# Design review: a two-helix minibinder against a Gordonia endonuclease domain

A phenylalanine sits second from the end of this target, on a strand beside a helix, and it is the residue to look at first. It offers a broad, greasy, aromatic face where the strand and helix meet, and both helices of the starting binder touch it.

The target is an endonuclease domain-containing protein from Gordonia, and the sequence may be one domain of it. The binder is an 83-residue minibinder, two helices joined by a loop. Structures and outcomes here are all computed predictions, not assay results; whether any design really binds is unknown.

Target sequence: MSSGARSEAERITAKLLDGSGFTGWSANTPACGYVLDFAFEASKIAIEIDGMAFHSDAVAFQRDRTRQNDVVANGWTVLRFT

Starting design: MSEKAELLAELKKAFKEMAEELDEVFEELIKEVESQPGGPGSPEERKERKEYLKGAVKDYKESLEDAIELIDEILEELEEEEQ

The predicted pose of the binder on its target:
């Protein structure tokens, strides 16, 4: 997802959460040494907005897997938007 | 049901409602773009912007549907652990 499309997906997601009456969430939440796009800290539910940008680099792909494994190992449930 | 399971169920409902609304919103946006020949940019640039928007909305809708499926799997696993 390009930066413009990712920014729009973040905006739509924030409007969805706010417009549906969800509370207890925050955007760009630091956790586990990473910054989560959206997080419900009390329930440890994270929403991650993945860009349309393609990852063909093996190093970038491995970093992505390590990030998600670390976040899940710290008790988070991750809903990843691809 | 736990507080986590309740939140996931509410998120699933909100995701389903948004996915339905995106279909209608996208159709209205496409009709608006097609009906405004005097908009900014050349006809070629407007067509490219429309196709980009169409792709971005489609991808976001697919992500909502994938998240709904993942939520269903998580809720099923939580239910099995309670038994």
């Amino acid at each position: 997802m390009s930066s413009g499309a990712r920014s729009e997906a973040e905006r739509i997601t924030a409007k969805l959460l706010d417009g549906s009456g969800f509370t207890g969430w925050s955007a760009n939440t630091p956790a586990c040494g990473y910054v989560l796009d959206f997080a419900f800290e009390a329930s440890k539910i994270a929403i991650e907005i993945d860009g349309m940008a393609f990852h063909s680099d093996a190093v970038a792909f491995q970093r992505d897997r390590t990030r998600q494994n670390d976040v899940v190992a710290n008790g988070w449930t991750v809903l990843r938007f691809t | 049901m736990s507080e986590k399971a309740e939140l996931l169920a509410e998120l699933k409902k909100a995701f389903k409602e948004m996915a339905e609304e995106l279909d209608e919103v996208f159709e209205e946006l496409i009709k608006e773009v097609e009906s405004q020949p005097g908009g900014p940019g050349s006809p070629e640039e407007r067509k490219e912007r429309k196709e980009y928007l169409k792709g971005a909305v489609k991808d976001y809708k697919e992500s909502l549907e994938d998240a709904i499926e993942l939520i269903d799997e998580i809720l099923e696993e939580l239910e099995e652990e309670e038994q």

That phenylalanine is F81. Around it lie target residues L79 and T77 on the same strand, A5, A9, I12 and L16 on helices, and F22, F40 and I45 further along. Binder helix 1 runs over F22, F40, I45 and L16; binder helix 2 covers A5, A9, I12, F81 and L79. Each candidate below is compared with the current lead, which at first is the starting design.

## Candidate 1: L11→E/Y60→N/L70→F

In the binder, L11 packs against target F22 and F40. Y60 lies against A9, I12 and F81 and hydrogen-bonds to T13, while L70 rests on L79. With all three changes, the candidate is a far poorer predicted binder, and the lead stays. The model finds no reliable placement, so new contacts cannot be read. One plausible reason is that E11 brings a charge to a greasy patch.

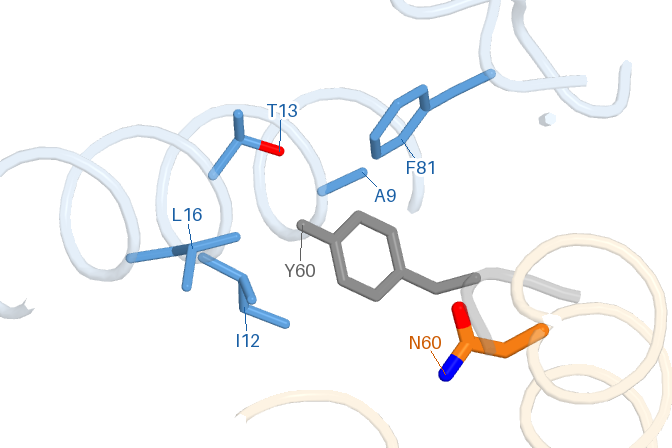
Close-up of Y60→N laid onto the earlier design's pose, with the old side chain gray, the new one orange, and target residues A9, I12, T13, L16 and F81 blue. In every panel, a dashed line is a polar contact in that particular model; a bond that most other predictions lack is treated as absent in the text.

## Candidate 2: G39→K/Y60→L/A67→T

G39 is in the binder's loop and has no lasting contact with the target. Y60 is the tyrosine on A9, I12, F81 and T13, and A67 sits on F81. Predicted binding is far weaker for this trio, so none of it is kept. The binder's position is again uncertain, and nothing separates the three changes. T67 does place a polar group by F81, which may not help.

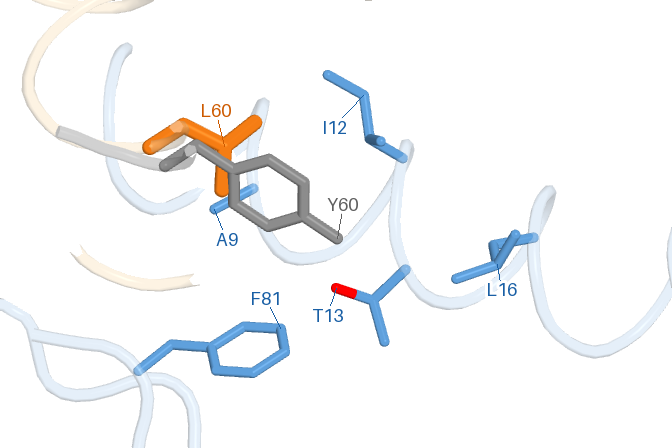
Close-up of Y60→L, with target residues A9, I12, T13, L16 and F81.

## Candidate 3: K4→Y/A67→Y/I71→W

K4 packs on target I45 and hydrogen-bonds to T77. On helix 2, A67 meets F81 and I71 meets L79. The combination is predicted to be very harmful, and the lead is unchanged. No trustworthy pose emerges. Two small or medium side chains become large aromatics on helix 2, so crowding is a reasonable suspicion, though K4's lost positive charge could also matter.

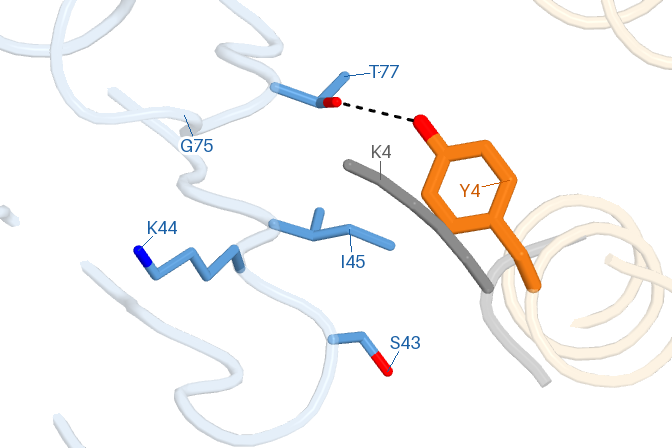
Close-up of K4→Y, with target residues S43, K44, I45, G75 and T77.

## Candidate 4: L11→F/F15→V/I71→F

L11 covers F22 and F40, F15 reaches L16, L79 and F81, and I71 touches L79. Together these changes are predicted to impair binding greatly; the lead carries on as before. The new interface cannot be resolved. V15 is smaller than phenylalanine and not aromatic, so it probably fills less of the space between L16 and F81.

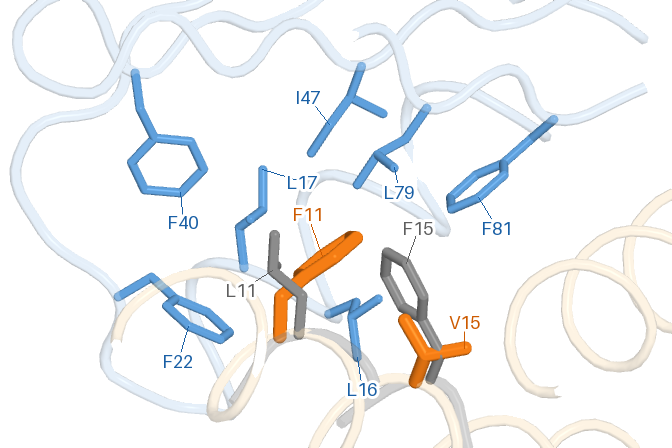
Close-up of L11→F and F15→V, with target residues L16, L17, F22, F40, I47, L79 and F81.

## Candidate 5: L8→H/E10→Y/F15→L

L8 packs on I45, E10 lies along F22, and F15 holds its place against L16, L79 and F81. This candidate is a much poorer predicted binder and is set aside. Its contacts are too uncertain to list. H8 is more polar than leucine beside greasy I45, and L15 gives up an aromatic ring; either could contribute.

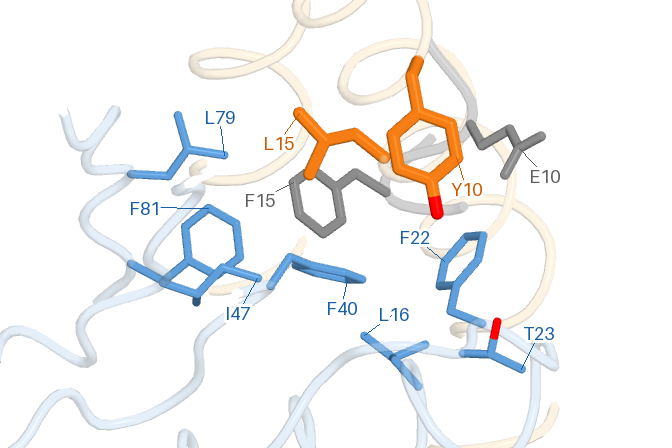
Close-up of F15→L and E10→Y, with target residues L16, F22, T23, F40, I47, L79 and F81.

## Candidate 6: E27→K/Y60→L/L64→A

E27 makes no steady contact with the target. Y60 has the packing and T13 hydrogen bond already described, and its helix neighbor L64 packs on F81. Predicted binding drops by a large margin, and the lead remains. The model offers no dependable arrangement. A64 is much smaller than leucine, which likely leaves F81 less well covered.

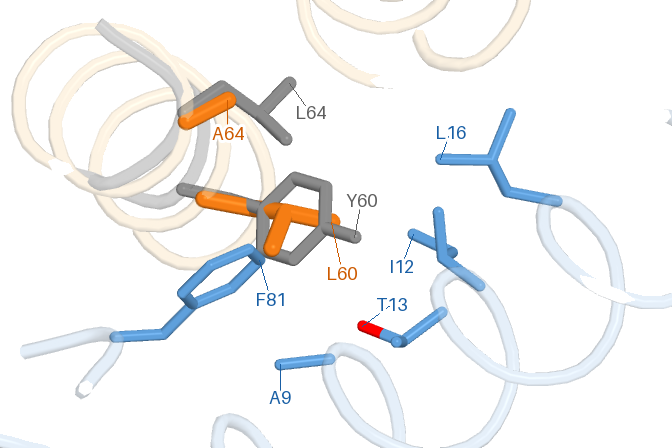
Close-up of Y60→L and L64→A, with target residues A9, I12, T13, L16 and F81.

## Candidate 7: L7→T/E10→D/F15→P

L7 touches three target residues at once: F22, F40 and I45. E10 packs on F22, and F15 on L16, L79 and F81. Making these changes together is predicted to be severely harmful, so they are dropped. The resulting contacts are unknown. T7 is smaller and more polar than leucine, a likely poor match for that greasy trio.

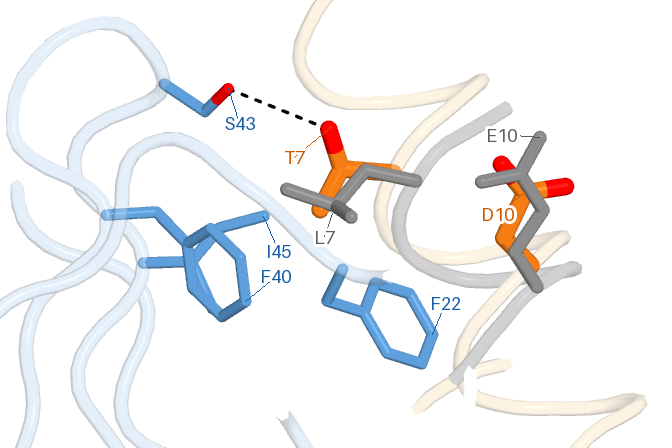
Close-up of L7→T and E10→D, with target residues F22, F40, S43 and I45.

## Candidate 8: E10→G/G41→I/Y60→L

E10 lies on F22, G41 is a loop residue without a lasting target contact, and Y60 packs on A9, I12 and F81 with its hydrogen bond to T13. The candidate is far worse as a predicted binder, and the lead holds. With no settled pose and three changes at once, the cause cannot be assigned.

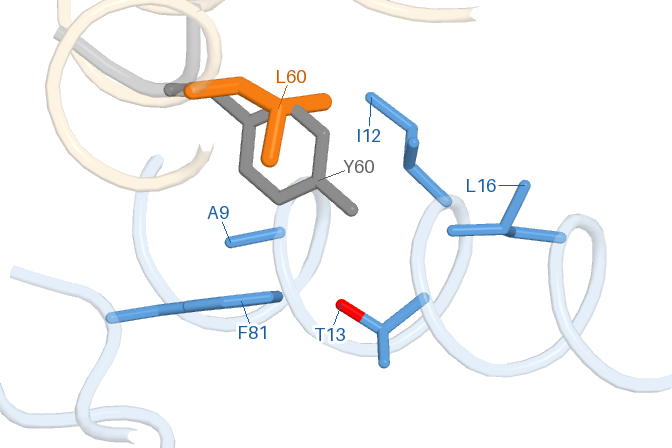
Close-up of Y60→L, with target residues A9, I12, T13, L16 and F81.

## Candidate 9: E10→I/A56→I/I71→V

Here E10 packs on F22, A56 on A5, and I71 on L79. The trio is predicted to impair binding, plainly though not drastically, and is not kept. This time the pose is readable: I10, I56 and V71 keep those same partners, and binder E28 even gains a salt bridge with target K15. The contacts do not explain the loss.

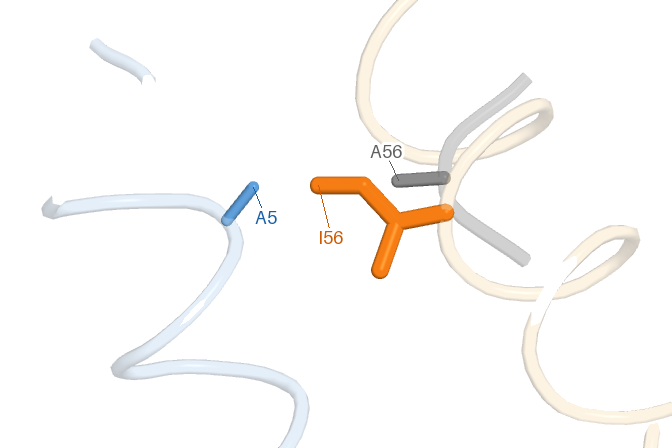
Close-up of A56→I, with target residue A5.

## Candidate 10: L7→A/E10→D/D59→Y

L7 sits on F22, F40 and I45, and E10 on F22; D59 has no steady partner. Predicted binding is far weaker, and the lead is untouched. The new contacts cannot be trusted. A7 is much smaller than leucine and probably covers less of the greasy surface it faces.

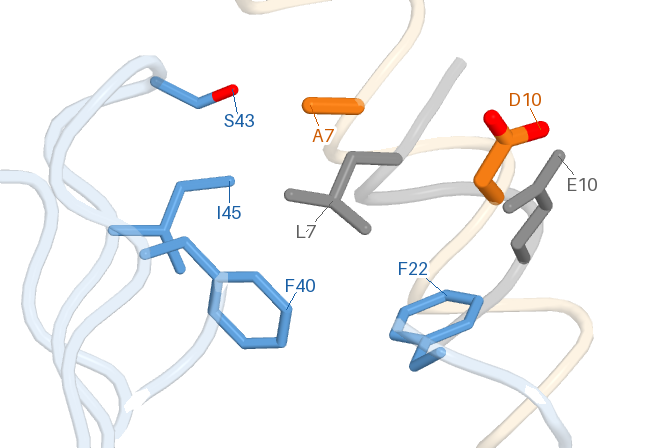
Close-up of L7→A and E10→D, with target residues F22, F40, S43 and I45.

## Candidate 11: M1→P/F26→Y/S63→G

Neither M1 nor F26 has a steady target contact. S63 packs on F81 and hydrogen-bonds to the backbone of T82. This candidate is a better predicted binder, so all three changes enter the lead. G63 now only grazes F81 and T82, and F15 lets go of L79. In return, L8 reaches L79, D66 hydrogen-bonds to T82, and I74 packs on T77. Those gains may offset the losses, but no single change can be credited.

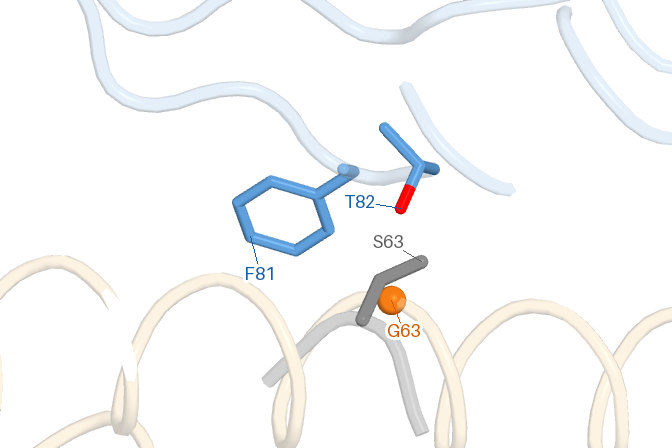
Close-up of S63→G, with target residues F81 and T82.

## Candidate 12: E3→I/E10→P/A67→V

In the current lead, E3 just brushes S43, E10 packs on F22, and A67 on F81. The three changes together are predicted to improve binding and are carried forward. I3 packs on A42 and S43, P10 stays on F22, and V67 covers both L79 and F81. K4 adds hydrogen bonds to the backbones of K44 and G75, while L11 loses F40. Extra nonpolar surface at positions 3 and 67 is a likely, unproven, contributor.

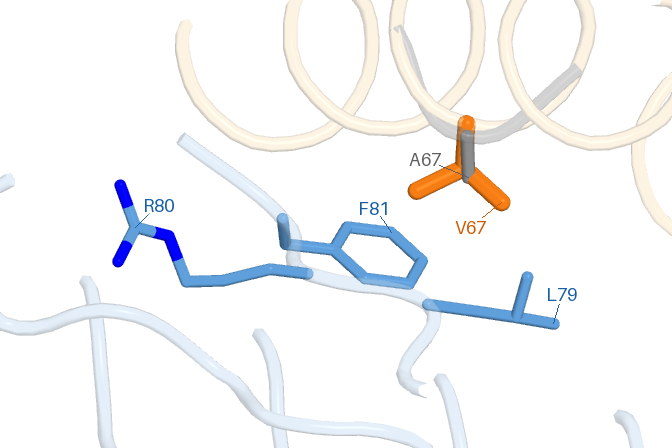
Close-up of A67→V, with target residues L79, R80 and F81.

## Candidate 13: P37→A/D59→Y/Y60→L

P37 is a loop residue away from the target. D59 makes only faint contact with M1 and A5, and Y60 packs on A9, I12 and F81 while hydrogen-bonding to T13. Predicted binding is stronger, and these changes join the lead. Y59 packs on M1, I49 and F81, and its side chain hydrogen-bonds to the backbones of D50 and F81. L60 keeps its three packing partners but loses the T13 bond. Elsewhere, K4 gains S43, A14 gains L16 and L29 gains I12; M18 leaves I12, A56 leaves A5, and D66 loses its bond to T82. A large aromatic with a polar group probably suits site 59, though the changes were not separated.

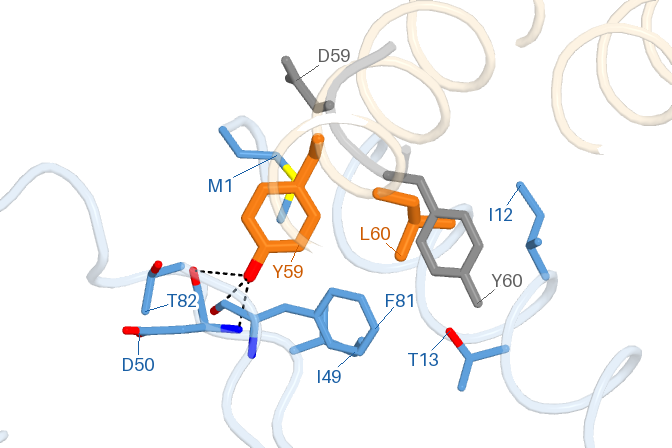
Close-up of Y60→L and D59→Y, with target residues M1, I12, T13, I49, D50, F81 and T82.

## Candidate 14: L29→R/A56→W/Y59→H

L29 packs on I12, and A56 on E8 and A9. Y59 packs on M1, I49 and F81 and bonds to the backbones of D50 and F81. The candidate is a far poorer predicted binder, and the lead stands. No firm pose is available. R29 would set a charge against nonpolar I12, one possible reason among three changes.

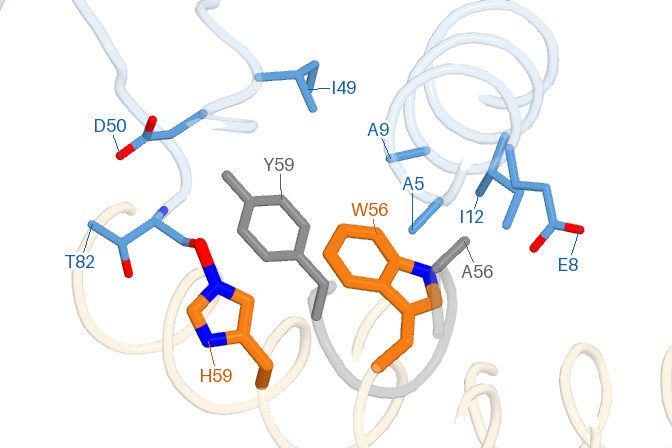
Close-up of Y59→H and A56→W, with target residues A5, E8, A9, I12, I49, D50 and T82.

## Candidate 15: L11→F/Y52→E/L53→Y

L11 packs on F22, Y52 on G4 and A5, and L53 on E8. Predicted binding is much weaker, so the lead is kept. Here the contacts can be read. F11 spreads over F22, F40, I45 and L79, Y53 stays on E8, and E52 stays on G4 and A5. L7 gains S43, and F15 gains I47 and L79, but I3 loses A42 and S43, and K4 loses its bond to the S43 backbone. E52 also brings its negative charge close to that of target E8, a likely penalty.

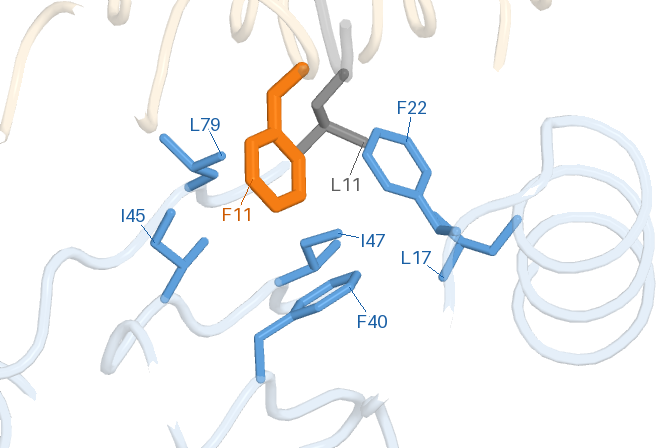
Close-up of L11→F, with target residues L17, F22, F40, I45, I47 and L79.

## Candidate 16: K4→H/L11→V/L53→N

K4 hydrogen-bonds to T77 and to the backbones of S43, K44 and G75, and packs on S43 and I45. L11 covers F22, and L53 lies on E8. The trio is predicted to be strongly harmful and is left out. Its pose is unresolved. Histidine is shorter than lysine and less reliably charged, so H4 may not sustain so many polar contacts.

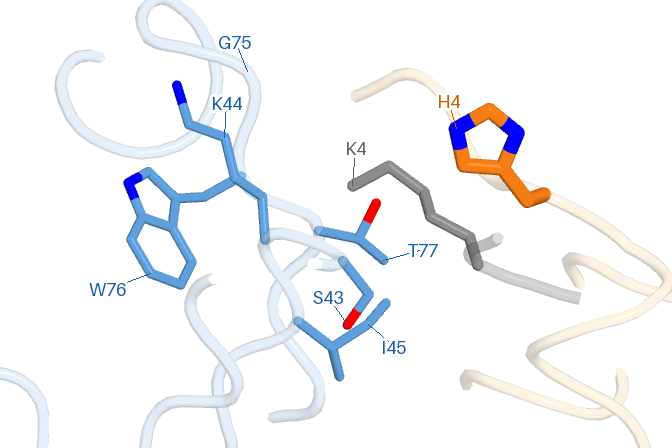
Close-up of K4→H laid onto the earlier design's pose, with target residues S43, K44, I45, G75, W76 and T77.

## Candidate 17: L7→V/L11→N/M18→L

L7 spans F22, F40 and I45, L11 packs on F22, and M18 on L16. Predicted binding falls sharply, and the lead is unchanged. The model cannot place the candidate with any assurance. N11 is polar where the target is greasy, and V7 is smaller than leucine; both may hurt.

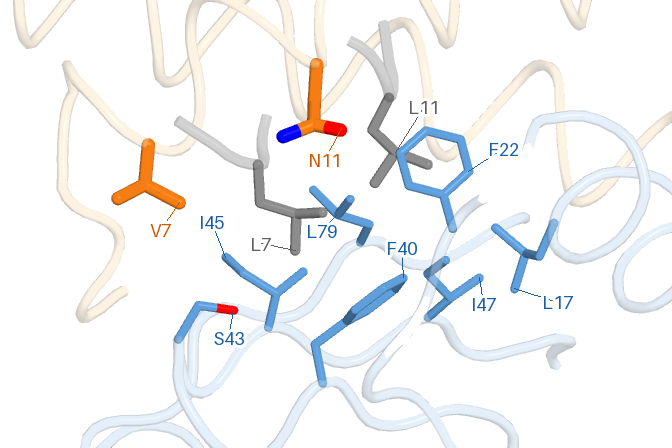
Close-up of L7→V and L11→N laid onto the earlier design's pose, with target residues L17, F22, F40, S43, I45, I47 and L79.

## The overall best, and what this target wants

The best predicted binder is the lead formed at candidate 13, which carries the changes from candidates 11, 12 and 13. It is a far better predicted binder than the starting design.

Final design: PSIKAELLAPLKKAFKEMAEELDEVYEELIKEVESQAGGPGSPEERKERKEYLKGAVKYLKEGLEDVIELIDEILEELEEEEQ

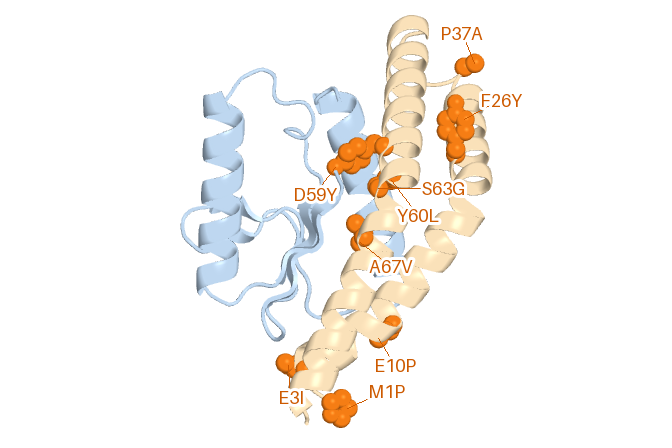
The whole final complex, with the target pale blue, the binder pale orange, and the side chains that differ from the start shown as orange spheres.

The predictions favor a nonpolar helix 1 with one well-placed lysine. Leucine at 7 and 11 covers F22, with L7 also reaching F40 and I45; every replacement tried at either position came in a losing candidate. The same holds for F15, which packs on L16 and F81, and for K4, whose bonds around S43, K44, G75 and T77 call for a long, charged side chain. Position 10 lies on F22, and proline is the only replacement there found in a winning candidate.

On helix 2, F81 is best met by a cluster: Y59, L60, L64 and V67. Position 67 seems to want modest nonpolar bulk, since threonine and tyrosine appeared only in losing candidates. Position 60 depends on its surroundings: leucine featured in three losing candidates before entering the lead alongside Y59. Y59 itself also failed to rescue an earlier candidate. L70 and I71, on L79, are safest left alone.

Avoid placing negative charge near E8, where binder R49 forms a salt bridge in the final model, and avoid polar or shortened side chains facing F22, F40 and I45. These lessons remain tentative, because every candidate combined three changes. Testing Y59, L60, I3 and V67 one at a time would show which of them matter.